Researcher: The surface the binder covers on this bacterial cobalamin-binding protein is mostly loop, with some strand and helix residues. It mixes acidic side chains, aromatic rings, small greasy patches and exposed backbone. The binder is a 78-residue helical minibinder.
Target sequence: MSARIISLLPSATEIVCALGLADQLVGISHECDYPPTIVGRPVLTEPKIDARRASAAIDHDVRALVRDGLSVYRIKIDVLQRLKPDLIITQDQCEVCAVSSTEVERAARDCFGNDVAIVSLKANTLDDILDDIARVAAATDRTSEGAAVIAQMRRRIDAIRERALQVHSRPRVACIEWIEPLMVGGNWIPELVTLAGGRYDLVQPGAHSPTITWVDLVAYAPEAIVVMPCGFKLPQTRTELSQLTDHSEWKTLPAVRNRRVYLADGNAYLNRPGPRIVESAELLAGLIQPGLFAAGIPPGSCARVD
Starting binder sequence: SKFLKELQELFEQMVIASGRVLSRNQAQKLKRHFVEEMRKLAEKKGVDPEDMSKEEIRELFIEWARLNGKEDLAKKMF

This is the structural model for those sequences.
Amino acid sequence: MSARIISLLPSATEIVCALGLADQLVGISHECDYPPTIVGRPVLTEPKIDARRASAAIDHDVRALVRDGLSVYRIKIDVLQRLKPDLIITQDQCEVCAVSSTEVERAARDCFGNDVAIVSLKANTLDDILDDIARVAAATDRTSEGAAVIAQMRRRIDAIRERALQVHSRPRVACIEWIEPLMVGGNWIPELVTLAGGRYDLVQPGAHSPTITWVDLVAYAPEAIVVMPCGFKLPQTRTELSQLTDHSEWKTLPAVRNRRVYLADGNAYLNRPGPRIVESAELLAGLIQPGLFAAGIPPGSCARVD
Amino acid sequence: SKFLKELQELFEQMVIASGRVLSRNQAQKLKRHFVEEMRKLAEKKGVDPEDMSKEEIRELFIEWARLNGKEDLAKKMF
């Protein structure tokens, strides 16, 4: 009997497919986009406010949603019931949750009782990303396939780390995860920068992405800047970039003076803790140490800010 | 906790009032920042966040909104 799998986040969809389970993926979230072959599967979620709607429609939705409260997206309960999943993969929200369970977990239990397994992904570090792959593999009886995926990811990461031992200097890197408020990448980003031959003193590995002040950024004096807002593709980042580059202290930064400022895809890479975290490492390595790694940059993943 | 629950509701209302569509990950990161800012503000006032009433938390939020140039957004919420 093949398990029927719902994935409620993009990284989980990538894990399921990397384990060879794409045909068992019966439902996805509205944010899932990779691999392209899963686009068109039944969608379990929608944003409560759709920015593509007309302004009058948005005003009506805002009043209704404020009265009802809760999360920024909605679960389509009728779709959930029709799909009859054996496994739901979701994101752990315990750190900032006030309640013991999520809307997803309550809906799943109301519909299916204990007949559905729930796996909550909780990646904060590179090892956590690998552990999440192992946990999904165990829940789907794909332990051998999971071990093979993990082993290949480790080999590729180790190859970058070993070559980066040869570098003569490690530039101070700032990864901008959000422009306003100004946030720098945490979680696995410090590890990726370090293994890629850079220096990242802004955040301890595994700590959540902090906000910093412009005084902090200026004092840090980054020698390379990667602008990679969470969930943004390159065109989206370009539309908001002036909020960062128009700041009075922008031109004082060494990265700006030395033309080492880059846009990088913050949707498919960098902020997605799935199997393509290896491509994110290769992307950062190519930007940070281009003499060693420029050939490894995924096509279309980045651009230099002139 | 009661404080965290009230802040999560206020954050969601604030996002809705802004009309901005956020991904799950974007919302989570911004919510964490908001919770930390509100906790710092309560501590500056010498108040144990866990002892605050719902009305006191709303007043704290209105003060936070003023400090961060978000008064117009707060008016939409209330």
What do we know before changing anything?

Modeller: Every structure and every binding outcome here comes from a structure prediction model; nothing is measured. In the starting model, the binder's helix 1 runs along target residues L70, S71, V96 and A98. Its helix 2 reaches Y73, Q91, E95, E177, W178 and C230, and the loop between them sits near P47 and E240.

Researcher: The first mutant combines V15L in helix 1 with L22Q and S23N in the loop. V15 has no steady target contact, L22 grazes the target's V72, and S23 grazes its E31. What happens?

Modeller: The mutant is strongly disfavored by the calculation, so the start remains the current lead. The model finds no reliable placement for this binder, which leaves no new contacts to read and no explanation for the drop.

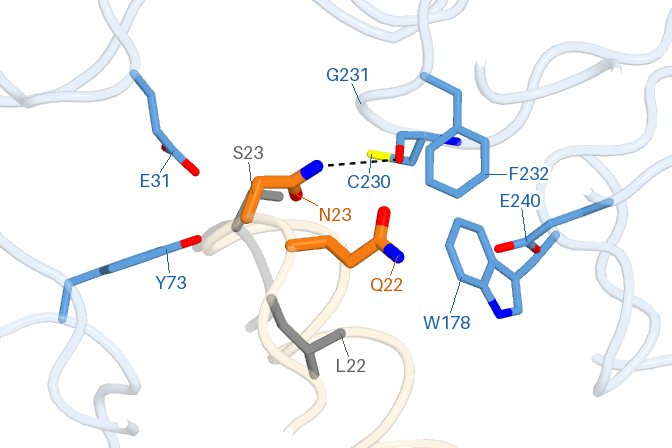
L22Q and S23N near target residues E31, Y73 and W178, with the old side chains gray, the new ones orange and the target's residues blue. Each close-up shows one of several predicted models, with close polar atoms joined by dashes; a bond that most other predictions lack is treated as absent in the text.

Researcher: Next, K5F and Q8E in helix 1, with N25M in helix 2. K5 lies against the target's A98, Q8 hydrogen-bonds to the backbone of V96 and A98, and N25 has only slight contact with Q91, C230 and N271.

Modeller: This mutant is a better predicted binder, and all three mutations enter the current lead. F5 stays against A98. E8 keeps its bond to the A98 backbone and now touches C97, while M25 rests on C230 and N271. M25's longer, greasier side chain probably helps there, but the three mutations can't be separated.

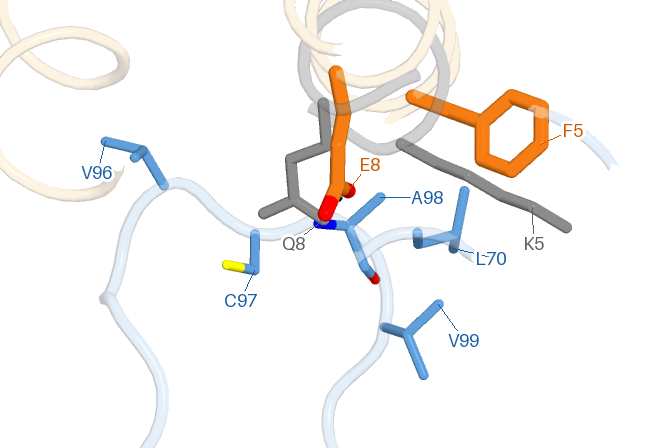
K5F and Q8E beside target residues V96, C97 and A98.

Researcher: Now S23T in the loop and K31L in helix 2. S23 lightly touches the target's E31 and V72; K31 lies along V96.

Modeller: The score places this mutant above its parent, so T23 and L31 are carried forward. T23 makes firmer contact with E31, and L31 covers both V96 and C97. An uncharged, greasy side chain plausibly suits that patch better than lysine, though T23 may share the credit.

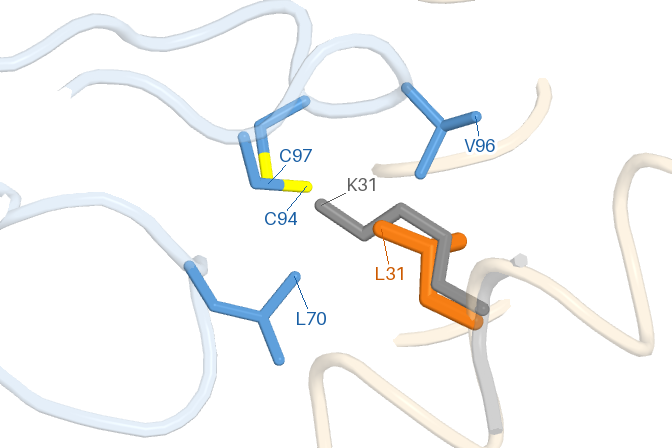
K31L near target residues L70, V96 and C97.

Researcher: What about T23M and M25I together? T23 sits on the target's E31, and M25 on C230 and N271.

Modeller: They are predicted to diminish binding, and the current lead is unchanged. M23 actually gains G231, but I25 keeps only C230 and loses N271. Isoleucine is shorter than methionine, which may be why it reaches less.

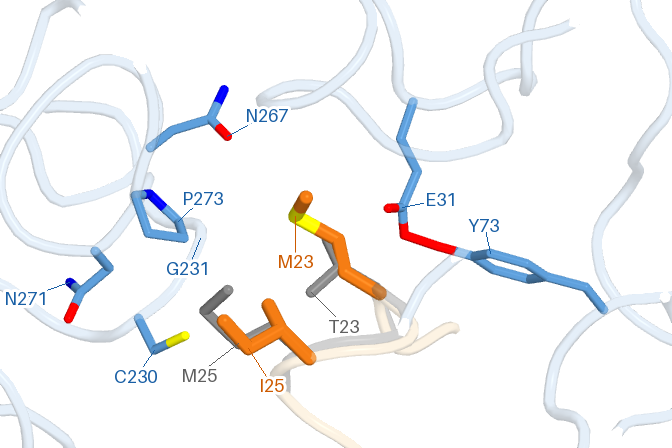
T23M and M25I around target residues E31, C230, G231 and N271.

Researcher: Then L22M with Q26D. L22's backbone hydrogen-bonds to the target's Y73. Q26 lies against W178 and C230 and bonds to the C230 backbone.

Modeller: By the score this mutant is far inferior, and neither mutation is kept. The binder shifts on the target. M22 touches V72 but its backbone bond to Y73 is gone, and D26 stays near W178 and C230 without the bond to the C230 backbone. A negative charge is probably a poor match for those two neighbors.

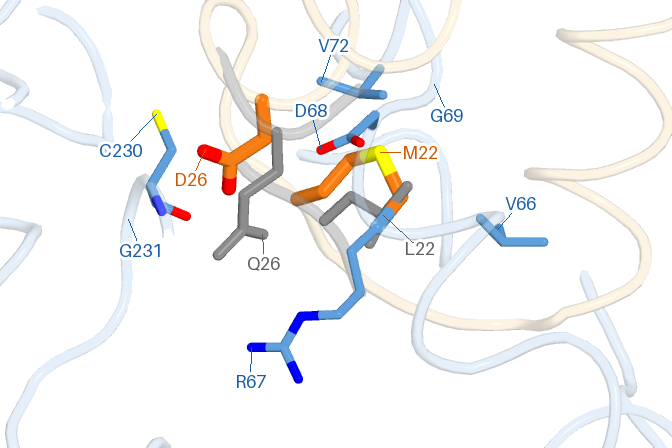
L22M and Q26D near target residues V72, C230 and G231.

Researcher: Two helix 2 mutations next: K29V and R32I. K29 pairs with the target's E177, bonds to S209 and touches M183 and C230. R32 pairs with E95 and lies on H208.

Modeller: The calculation disfavors this mutant heavily; K29 and R32 stay. V29 still meets M183 and C230, and I32 meets V96 and H208, but both salt bridges disappear. Losing two opposite-charge pairs at once is the likely cost.

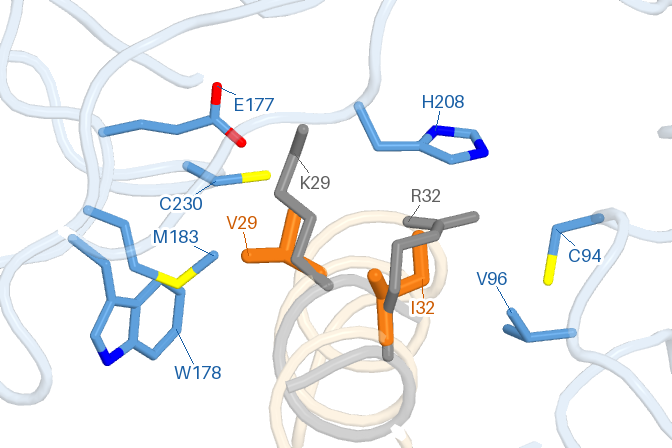
K29V and R32I near target residues E177, M183, V96 and H208.

Researcher: Suppose position 29 becomes alanine, K29A, alongside R20W in the loop. R20 only brushes the target's I49 and W178, while K29 has the contacts just described.

Modeller: Binding is predicted to fall sharply, and the current lead stands. No trustworthy placement emerges, so new contacts can't be listed. Alanine is too short and uncharged to replace lysine's pairing with E177, which may contribute, but R20W is not ruled out.

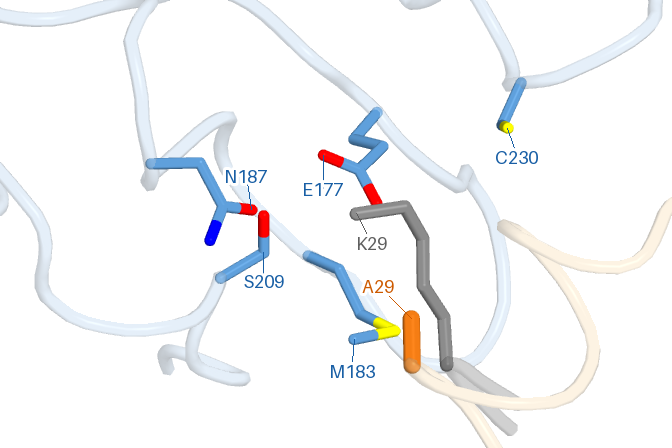
K29A near target residues E177, M183, N187 and S209.

Researcher: Back to helix 1, with E8Y and E12D, plus L22R in the loop. E8 touches the target's C97 and bonds to the backbone of A98 and V99. E12 pairs with K48 and touches S71. L22 has its backbone bond to Y73.

Modeller: This is a much poorer predicted binder, and nothing is carried forward. Y8 moves to L70 and loses its backbone bonds, D12 keeps the K48 pair but not S71, and R22 turns to F232 and Q236. Aspartate's shorter side chain may explain the loss of S71; the overall drop belongs to the trio.

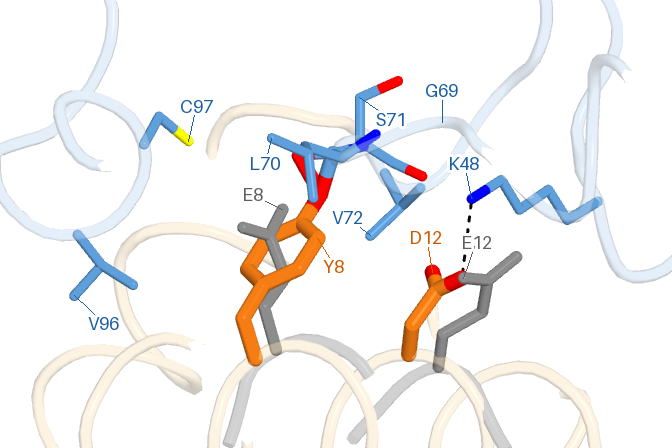
E8Y and E12D near target residues K48, L70, S71 and C97.

Researcher: Three helix 2 mutations now: R24Y, Q26I and L31F. R24 rests on the target's Y73, and its backbone bonds to E31 and Y73. Q26 touches W178 and C230 and bonds to the C230 backbone. L31 covers V96 and C97.

Modeller: The trio is predicted to boost binding and joins the current lead. Y24 keeps the backbone bonds and adds Q91 to its contact with Y73. I26 holds W178 and C230 without the hydrogen bond, and F31 extends to L70. Larger or greasier side chains seem to suit these neighbors, but no single mutation can claim the gain.

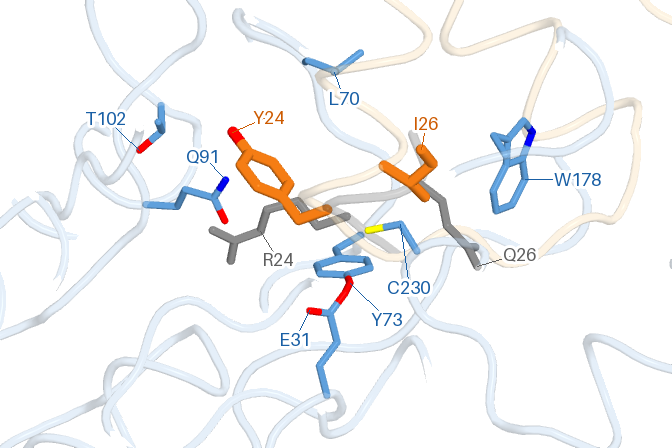
R24Y and Q26I near target residues Y73, Q91, W178 and C230.

Researcher: Does a charge swap work, E8K with K29L? E8 touches the target's G69, C97 and A98 and bonds to the A98 backbone. K29 pairs with E177, bonds to N187 and S209, and touches M183.

Modeller: The mutant is inferior by the score, and both original residues stay. K8 shifts to G69 and L70, bonding to the G69 backbone instead. L29 keeps M183 and S209 but can't form a salt bridge with E177, a likely part of the loss.

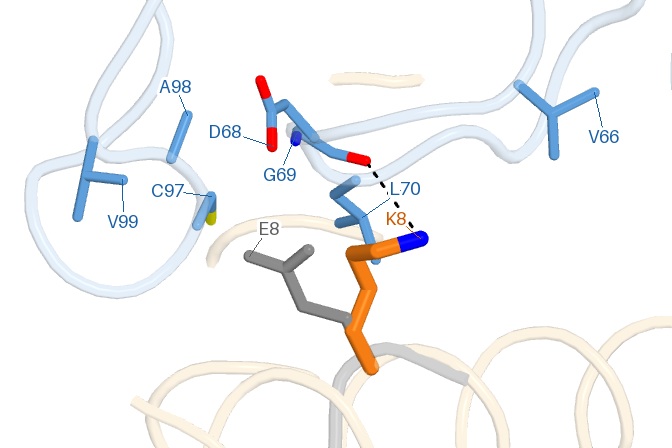
E8K near target residues G69, L70, C97 and A98.

Researcher: Consider A27W and F31Y, both in helix 2. A27 touches the target's V72; F31 covers L70, V96 and C97.

Modeller: The calculation barely separates this mutant from the current lead, which is retained. W27 adds S71. Y31 gains a bond to the V96 backbone but gives up L70. That gain and loss may roughly cancel.

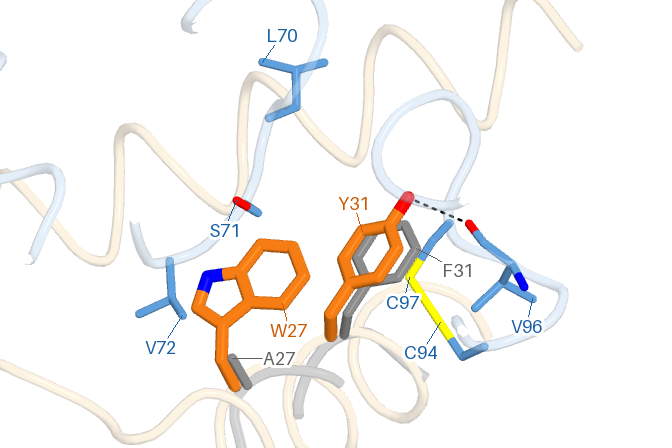
A27W and F31Y near target residues L70, S71, V72 and V96.

Researcher: And G19W in the loop, with Y24R and R32H in helix 2? G19 has no steady contact. Y24 touches the target's Y73 and Q91 and makes backbone bonds to E31 and Y73. R32 pairs with E95 and lies on H208.

Modeller: Predicted binding drops a long way, so none of the three is adopted. The model can't place this binder reliably, and the contacts don't show which mutation is responsible.

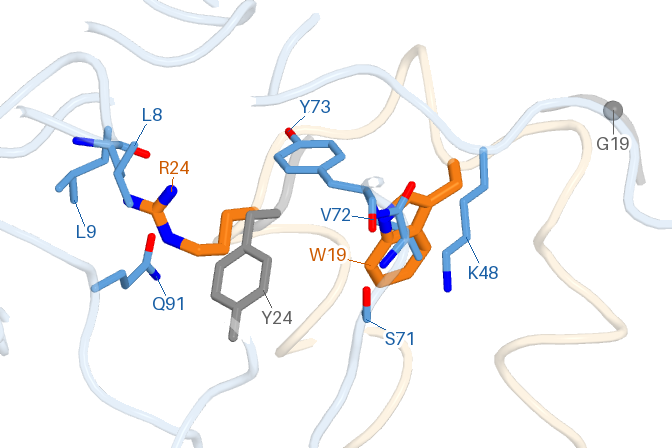
G19W and Y24R, laid onto the earlier design's pose, near target residues K48, Y73 and Q91.

Researcher: A gentler pair is I16V in helix 1 and Y24F in helix 2. I16 touches the target's K48 and D50; Y24 has the contacts you just heard.

Modeller: The score comes out about level, and the current lead stays. V16 keeps both neighbors. F24 keeps Y73 and Q91, adds L70, and retains the backbone bond to E31 but not the one to Y73. Keeping an aromatic ring at 24 probably preserves most of what matters there.

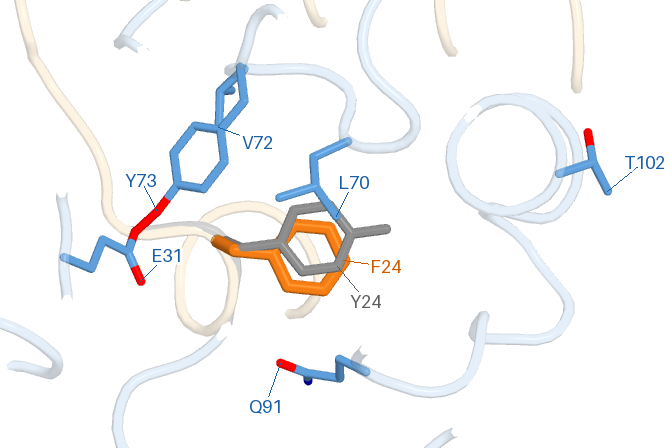
Y24F near target residues E31, L70, Y73 and Q91.

Researcher: Last, T23V in the loop, with K29Q and V35L in helix 2. T23 touches the target's E31, V35 grazes V96, and K29 still pairs with E177, bonds to N187 and S209, and touches M183.

Modeller: The calculation ranks this mutant far below the current lead, so it is not kept. V23 adds C230 and G231, and L35 settles on V96. Q29 still hydrogen-bonds to E177 and S209, but it is neutral and loses M183 and N187. The missing charge is a plausible cause, though not an isolated one.

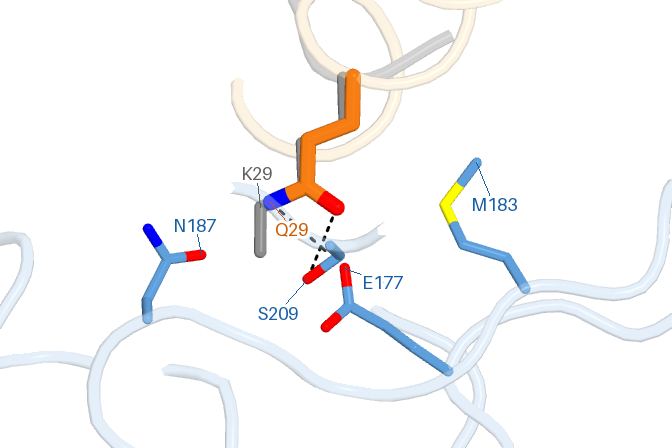
K29Q near target residues E177, M183, N187 and S209.

Researcher: So which design finishes on top?

Modeller: The mutant that brought in R24Y, Q26I and L31F. It also carries K5F, Q8E, S23T and N25M, and it is a far better predicted binder than the start.
Final binder sequence: SKFLFELEELFEQMVIASGRVLTYMIAQKLFRHFVEEMRKLAEKKGVDPEDMSKEEIRELFIEWARLNGKEDLAKKMF

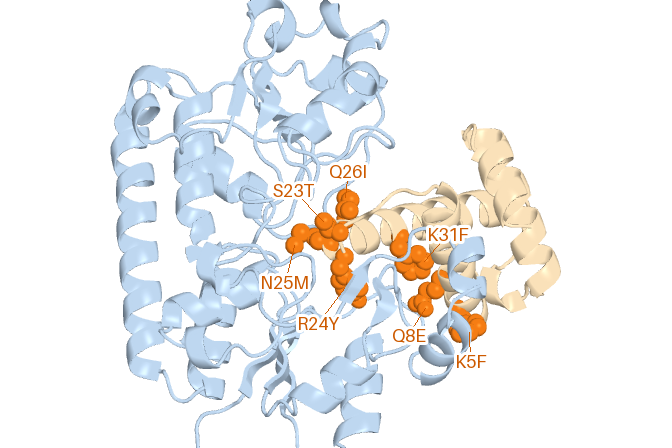
The whole final complex, with the target pale blue, the binder pale orange and the side chains that differ from the start shown as orange spheres.

Researcher: What does this target want from a binder?

Modeller: The predictions favor a positive charge at binder position 29, facing the target's E177. Valine, alanine, leucine and glutamine all do worse there, though always alongside other mutations. R32, facing E95, also looks worth keeping, since both mutants that replace it fall far behind.

Greasy or aromatic side chains suit position 31, over V96 and C97: leucine and phenylalanine appear in improved mutants, and tyrosine holds level. At 24, beside Y73, tyrosine and phenylalanine score alike. Near C230, methionine at 25 and isoleucine at 26 are favored, while aspartate at 26 is best avoided.

Glutamate is the preferred choice at 8, near A98; tyrosine and lysine appear only in poorer mutants. In the loop, keep L22 and the small, polar T23, because every mutant that alters either one from the current lead loses ground. Most of these mutations were tested in groups, so each lesson is a lead for single-mutation tests, and real binding remains unknown.